Interviewer: The target is a polyketide cyclase from Pseudomonadota: MSRFSLVTHWHLDAPIDRVWDAIFHAEEWPRWWKYVERVDDIAAGSPSGIGAIRRFKWKTALLYTLTFDLRATLIEPPYAIKGTASGEVEGVGVWRLTARDGLTRVRHEWDVRPTKAWMTALAPVAAPAFRWNHVHVMRAGGLALARRLGARLCLAETRGRSPHARRLKTEKR

The starting nanobody, numbered sequentially, is: QVQLVETGGGLVQPGGSLRLSCTASGFTSNAPAMTWYRQAPGKQRELVAVIWTAGGITNYTDSVRGRFTISRDNTKNMVYLQMNSLKPEDTAVYYCNVFPSDSWGQGTQVTVSS

The predicted pose of the binder on its target:
């Protein structure tokens, strides 16, 4: 089983509406998030954006690429975006934003499994490297978002939800 | 077409050391990882170690952690496996692989005689 469940938190000293706008407009991510190579609109959704499909091509910090589609299943501005992933990973991604204590708090949940044969074959030994990559990519995104908004990134952390796998694998870093 | 040649196997006593080498050719320099696998008689081939192109990151199966070290020479597309404190359980044919590749070399036999 090569399922990955990771939660990232960013705390930004920027208005929630500005943070929301940057996250929601994923077509602009390649301009500021160095690991996002390309975002294409595949299918239009409802006027709210629900049902829209976007194709993401990611360059990873491990020097391979991932391409997958996200179908939007929930959009509640400026608080939440949820989507289902298909393609080279399958699962669910969720963005949640709150304004609290003078900060915008971003929570990103990523609960997926890879579908590429080589990733599945390497996962029993290399899962810590795949988790390291997610942590690295998300930290870079938080820093880049802060720069884009003229804000400070007050917190960036990523944690696994699988206690056994996370503890064993993170020691190899 | 990827071509893989493993060398450095042999017969050693428990507690001994060996250094395996692998020459890989016929692929682009963009391979994300190089790996060592092993296959003992009657068992499935198992992943032993991974070295990533990025940043010198390495990963090991639990049974070899602390005893084996994977390394590479990026300029020559070579990968190595330094095996220390060898145990009879390490007896296997060892294969390298350049990921993603379906090609396999003939491997190199490591025998740890008790």
């Amino acid at each position: 089983m090569s399922r990955f469940s990771l939660v990232t938190h960013w705390h930004l000293d920027a208005p929630i509406d500005r943070v929301w706008d940057a996250i929601f407009h994923a077509e602009e991510w390649p301009r500021w998030w160095k690991y996002v190579e390309r975002v294409d609109d595949i299918a239009a959704g409802s006027p709210s954006g629900i049902g829209a499909i976007r194709r993401f091509k990611w360059k990873t910090a491990l020097l391979y690429t991932l391409t997958f589609d996200l179908r939007a299943t929930l959009i509640e501005p400026p608080y939440a975006i949820k989507g289902t992933a298909s393609g080279e990973v399958e699962g669910v991604g969720v963005w949640r934003l709150t304004a609290r204590d003078g900060l915008t708090r971003v929570r990103h949940e990523w609960d997926v499994r890879p579908t590429k044969a080589w990733m599945t074959a390497l996962a029993p030994v290399a899962a810590p490297a795949f988790r390291w990559n997610h942590v690295h990519v998300m930290r870079a995104g938080g820093l880049a978002l802060a720069r884009r908004l003229g804000a400070r990134l007050c917190l960036a952390e990523t944690r696994g939800r699988s206690p056994h796998a996370r503890r064993l694998k993170t020691e190899k870093r | 077409q990827v071509q893989l040649v493993e060398t450095g196997g042999g017969l050693v006593q428990p507690g001994g050391s060996l250094r395996l080498s692998c020459t890989a050719s016929g692929f682009t320099s963009n391979a994300p990882a190089m790996t060592w696998y092993r296959q003992a008689p009657g068992k499935q081939r198992e992943l032993v170690a991974v070295i990533w192109t990025a940043g010198g990151i390495t990963n090991y199966t639990d049974s070899v952690r602390g005893r084996f070290t994977i390394s590479r020479d990026n300029t020559k597309n070579m990968v190595y496996l330094q095996m220390n404190s060898l145990k009879p359980e390490d007896t296997a044919v060892y294969y390298c692989n350049v990921f993603p590749s379906d090609s396999w070399g003939q491997g190199t036999q490591v025998t740890v005689s008790s």

Designer: Every structure and binding effect here is a computed estimate, not a measurement.

Interviewer: The nanobody's Pro32, in CDR1, touches target Tyr64, while Thr58, in CDR2, has no steady contact. Would P32M+T58K hurt its grip?

Designer: No, predicted binding improves, making this the parent. Met32 keeps target Tyr64 and adds Trp118, while the nanobody's Trp52 loses both, along with target Leu122. Lys58 makes no steady contact. Methionine's reach may help, but the mutations aren't separated.

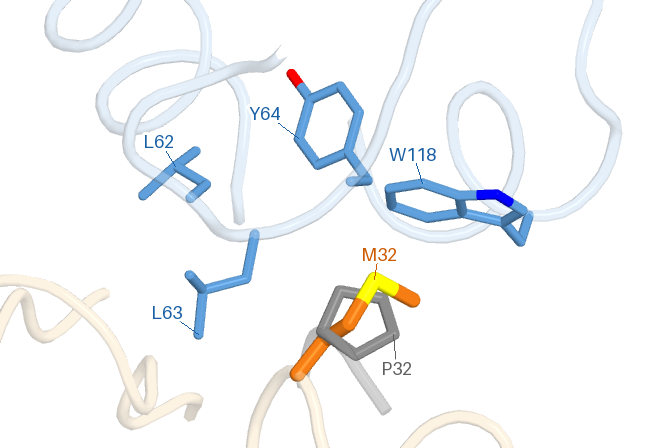
P32M near target Tyr64 and Trp118, with the old side chain gray, the new one orange and target residues blue. Throughout, dashed lines are the polar contacts of just the one model drawn; the text goes by what most predictions agree on, which may be fewer bonds.

Interviewer: Ile57, in CDR2, rests against target Trp132. What happens with I57K?

Designer: Predicted binding weakens, so the parent stays. The nanobody sits differently, with Lys57 against target Trp118. A charge probably suits the original hydrophobic spot poorly.

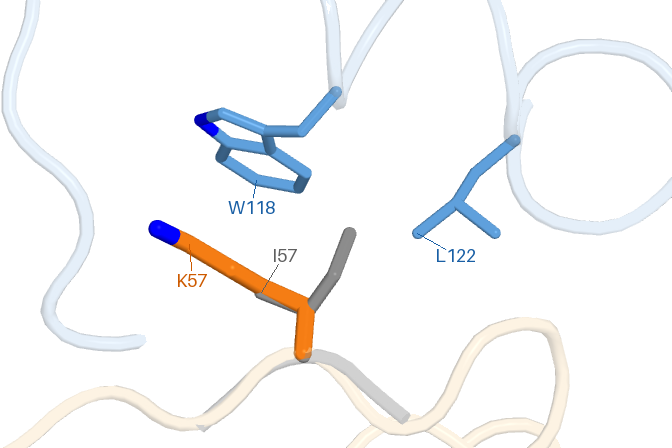
I57K near target Trp118 and Leu122, with the parent laid onto the new pose.

Interviewer: In CDR2, Trp52 contacts target Leu62, Ala129 and Phe130, and Ala54 meets target Leu62 and Leu63. Is binding impaired by W52F+A54V?

Designer: Yes, severely in the prediction, and no reliable pose emerges. Phenylalanine may cover too little surface, or valine may crowd the target's leucines.

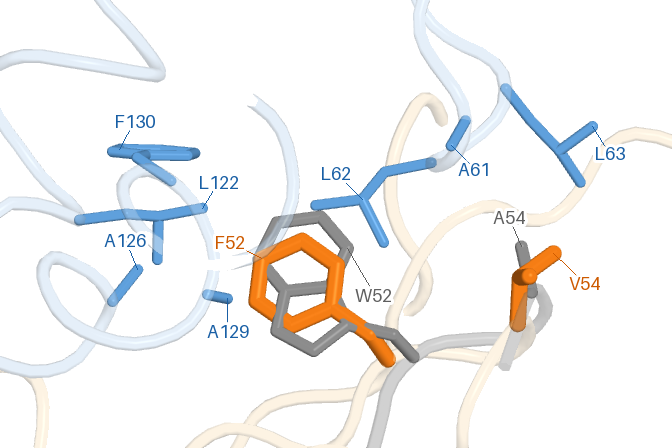
W52F+A54V near target Leu62, Leu63, Ala129 and Phe130.

Interviewer: Suppose the parent acquires only W52D, at that same tryptophan. Which way would binding move?

Designer: Sharply downward, most likely, with no dependable placement. Aspartate presumably strips away broad packing and puts a charge among nonpolar side chains.

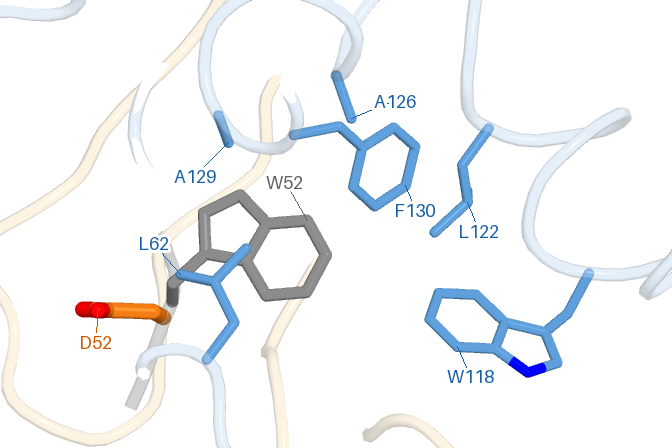
W52D laid onto the parent's pose, near target Leu62, Ala129 and Phe130.

Interviewer: Asn59, in CDR2, lies against target Val125 and Ala126. Would changing it and Ala54, beside the target's leucines, with A54K+N59L hurt?

Designer: Yes, expected binding falls steeply, and the arrangement is uncertain. Lysine may be too long for position 54, or leucine may fit the target's helix poorly.

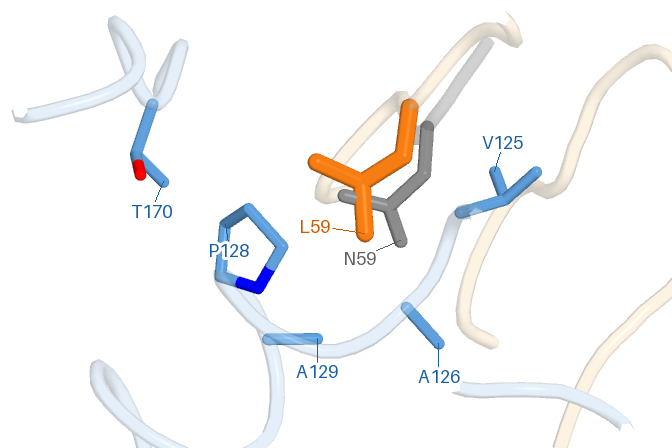
N59L near target Val125 and Ala126.

Interviewer: Met32 spans target Tyr64 and Trp118, and Trp52 covers target Leu62, Ala129 and Phe130. What happens with M32L+W52I?

Designer: Modelled binding gets much weaker, without a convincing pose. Both replacements are hydrophobic, so shape probably matters too: isoleucine cannot reproduce tryptophan's broad face. Leucine's share is unknown.

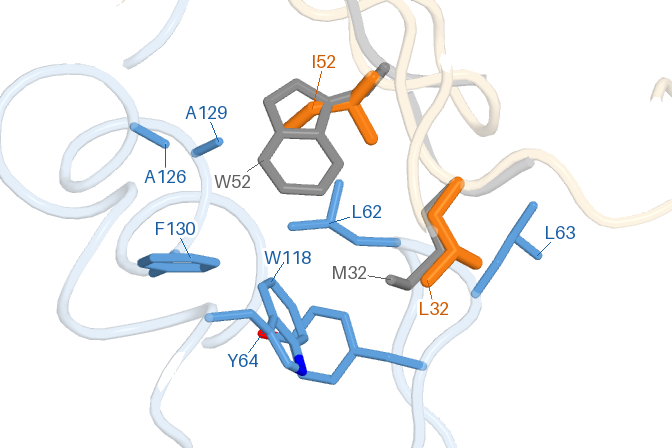
M32L+W52I laid onto the parent's pose, near target Leu62, Tyr64, Trp118 and Phe130.

Interviewer: Ile57 touches target Trp132, while Lys58 has no lasting partner. Is binding impaired by I57F+K58R?

Designer: Yes, heavily, according to the prediction, which leaves the docking unresolved. Arginine preserves the charge, so I suspect phenylalanine's rigid bulk, though it isn't isolated.

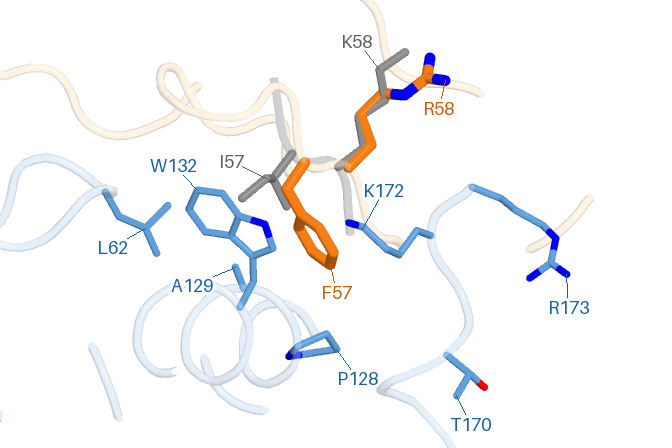
I57F+K58R near target Ala129 and Trp132.

Interviewer: Thr53, in CDR2, contacts target Leu63, and Met32 still reaches target Tyr64 and Trp118. Where would M32P+T53I move binding?

Designer: Probably nowhere, and the parent stays. Ile53 keeps target Leu63. Pro32 touches only target Tyr64, while Trp52 regains target Tyr64, Trp118 and Leu122. Positions 32 and 52 seem to share this surface, one covering what the other leaves.

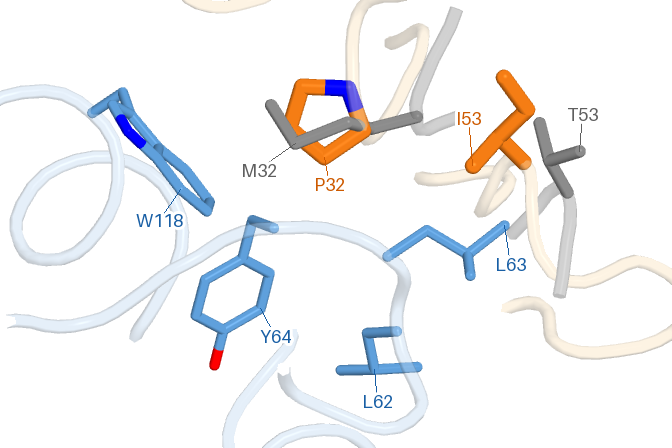
M32P+T53I near target Leu63, Tyr64 and Trp118.

Interviewer: Would I57R, replacing the isoleucine against target Trp132, hurt the grip?

Designer: Yes, predicted binding drops drastically, and no trustworthy pose remains. Arginine can stack on tryptophan, but this result and lysine's suggest that long, charged side chains fit badly here.

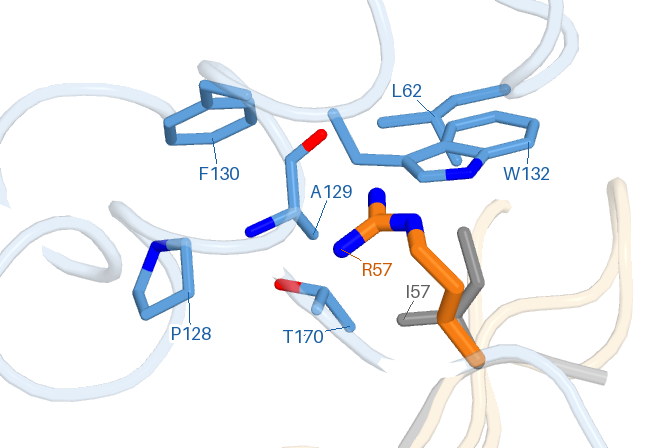
I57R laid onto the parent's pose, near target Ala129 and Trp132.

Interviewer: What happens with A54I+I57Y, where the old residues meet the target's two leucines and Trp132, respectively?

Designer: Computed binding is far weaker, with no clear placement. Both side chains grow, so crowding is plausible at either site.

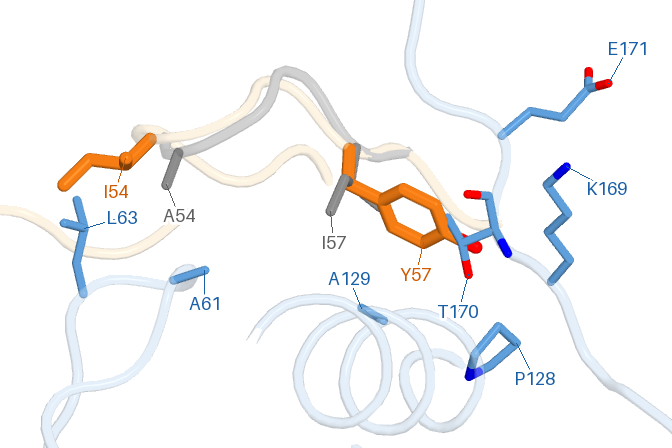
A54I+I57Y laid onto the parent's pose, near target Ala61, Leu63 and Ala129.

Interviewer: Phe99, in CDR3, lies against target Trp118 and Leu122. Is binding impaired if it changes along with Ile57, beside target Trp132, in I57L+F99M?

Designer: Not at all; predicted binding is enhanced, and this becomes the parent. Leu57 keeps target Trp132 and adds Ala129 and Lys172, while Met99 retains phenylalanine's partners. Both stay hydrophobic and may settle more comfortably, though neither earns the credit alone.

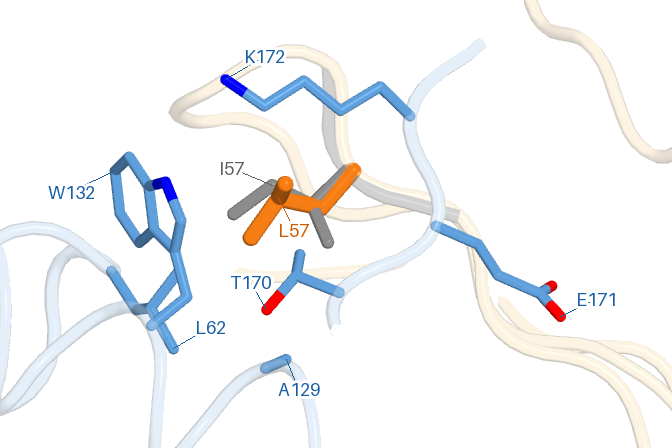
I57L near target Ala129, Trp132 and Lys172.

Interviewer: If the parent acquires M99P, replacing the methionine against target Trp118 and Leu122, which way would binding move?

Designer: Upward, most likely, and this design takes over as parent. Pro99 touches only target Trp118, but the nanobody's Pro100 picks up Trp118 too, and its Val50 gains target Leu122. Proline may stiffen CDR3 and let nearby residues move closer.

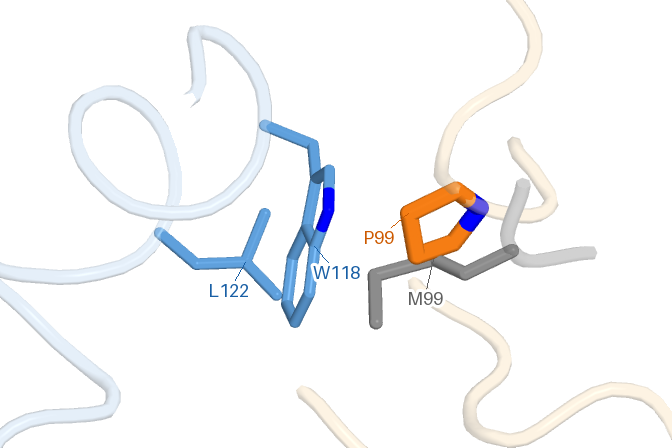
M99P near target Trp118 and Leu122.

Interviewer: Val50, in CDR2, now meets target Leu122, and Ala54 still touches target Leu62 and Leu63. Would V50L+A54Y hurt?

Designer: Yes, predicted binding weakens greatly. Leu50 moves to target Val125 and Ala126, while Tyr54 meets target Ala61, Leu63 and Trp132. Trp52 trades target Leu122 for Tyr64, and Pro99 trades target Trp118 for Leu122. The added bulk seems to shift the packing into a poorer fit.

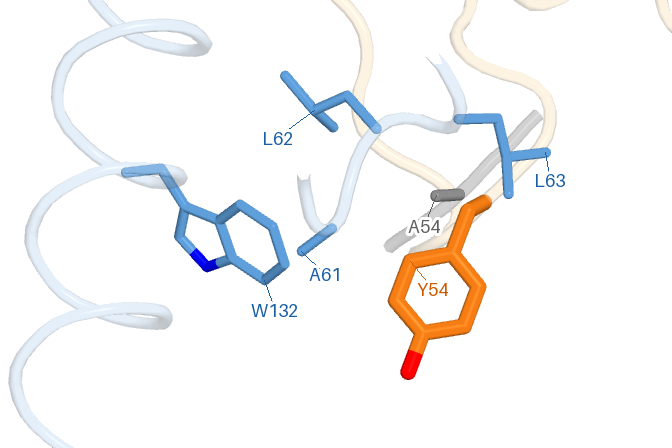
A54Y near target Ala61, Leu62, Leu63 and Trp132.

Interviewer: Thr35, in CDR1, just grazes target Leu122, and Asn59 sits against target Val125 and Ala126. What happens with T35M+N59W?

Designer: Expected binding gets far weaker, and the pose is doubtful. Either larger residue might hold the target's helix away.

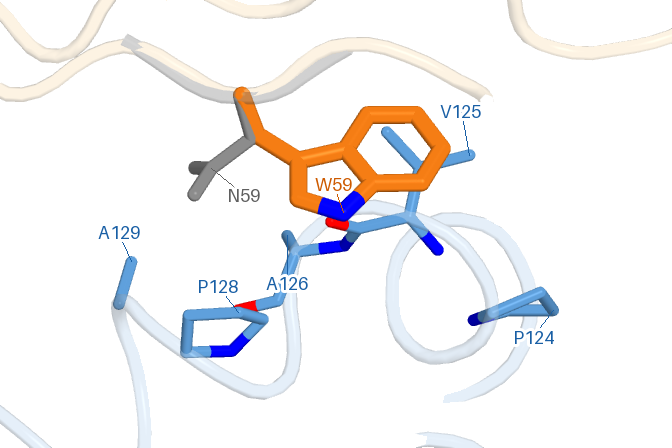
N59W laid onto the parent's pose, near target Val125 and Ala126.

Interviewer: Val50 contacts target Leu122, and Pro100, in CDR3, contacts target Trp118. Is binding impaired by V50Y+P100G?

Designer: Yes, the predicted loss is large, with no credible complex. Tyrosine may overfill the space, while glycine removes a packing ring and could loosen the loop.

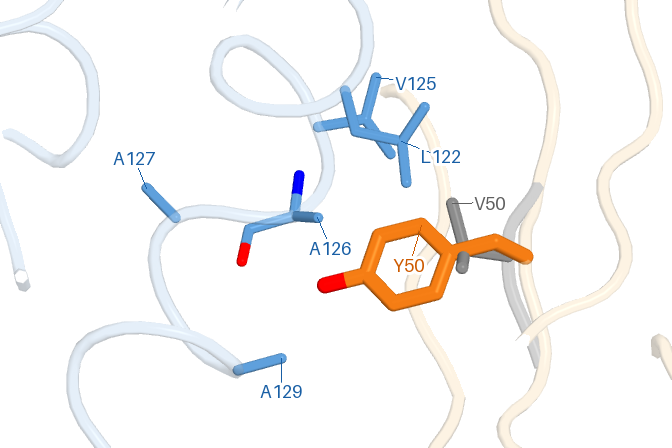
V50Y laid onto the parent's pose, near target Leu122, Val125 and Ala126.

Interviewer: Which design comes out best overall?

Designer: The one carrying P32M+T58K+I57L+F99P, with a confidently modelled interface and far better predicted binding than the start: QVQLVETGGGLVQPGGSLRLSCTASGFTSNAMAMTWYRQAPGKQRELVAVIWTAGGLKNYTDSVRGRFTISRDNTKNMVYLQMNSLKPEDTAVYYCNVPPSDSWGQGTQVTVSS

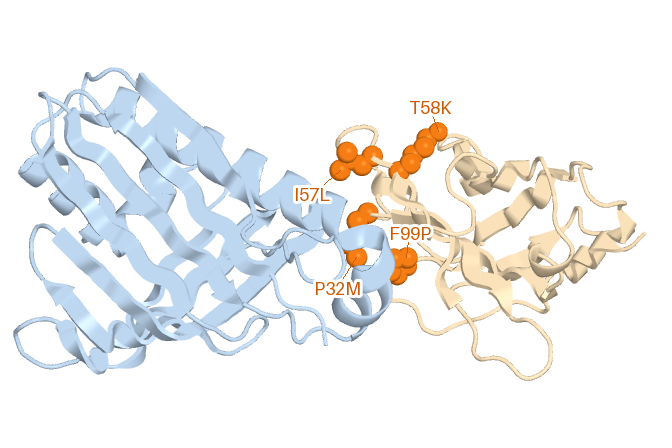
The final complex, with the target pale blue, the nanobody pale orange and side chains differing from the start as orange spheres.

Interviewer: What does this target want from a binder?

Designer: The predictions favor closely fitted, mostly nonpolar packing. The nanobody's Trp52 is central, spanning target Leu62, Trp118, Leu122, Ala129 and Phe130. Flexible Met32 reaches target Leu63, Tyr64 and Trp118, and compact Pro99 and Pro100 also meet Trp118. Val50 and framework Leu47 cover target Leu122, while Leu47 and modestly sized Asn59 lie against target Val125.

They also favor aliphatic leucine at 57, against target Ala129 and Trp132, and small alanine at 54, beside the target's leucines. Position 53 appears to accept threonine or isoleucine.

They argue against replacing Trp52 or putting a positive charge at 57. Extra bulk at 50, 54 or 59 and aromatics at 57 also look unfavorable, though that evidence comes only from paired mutations.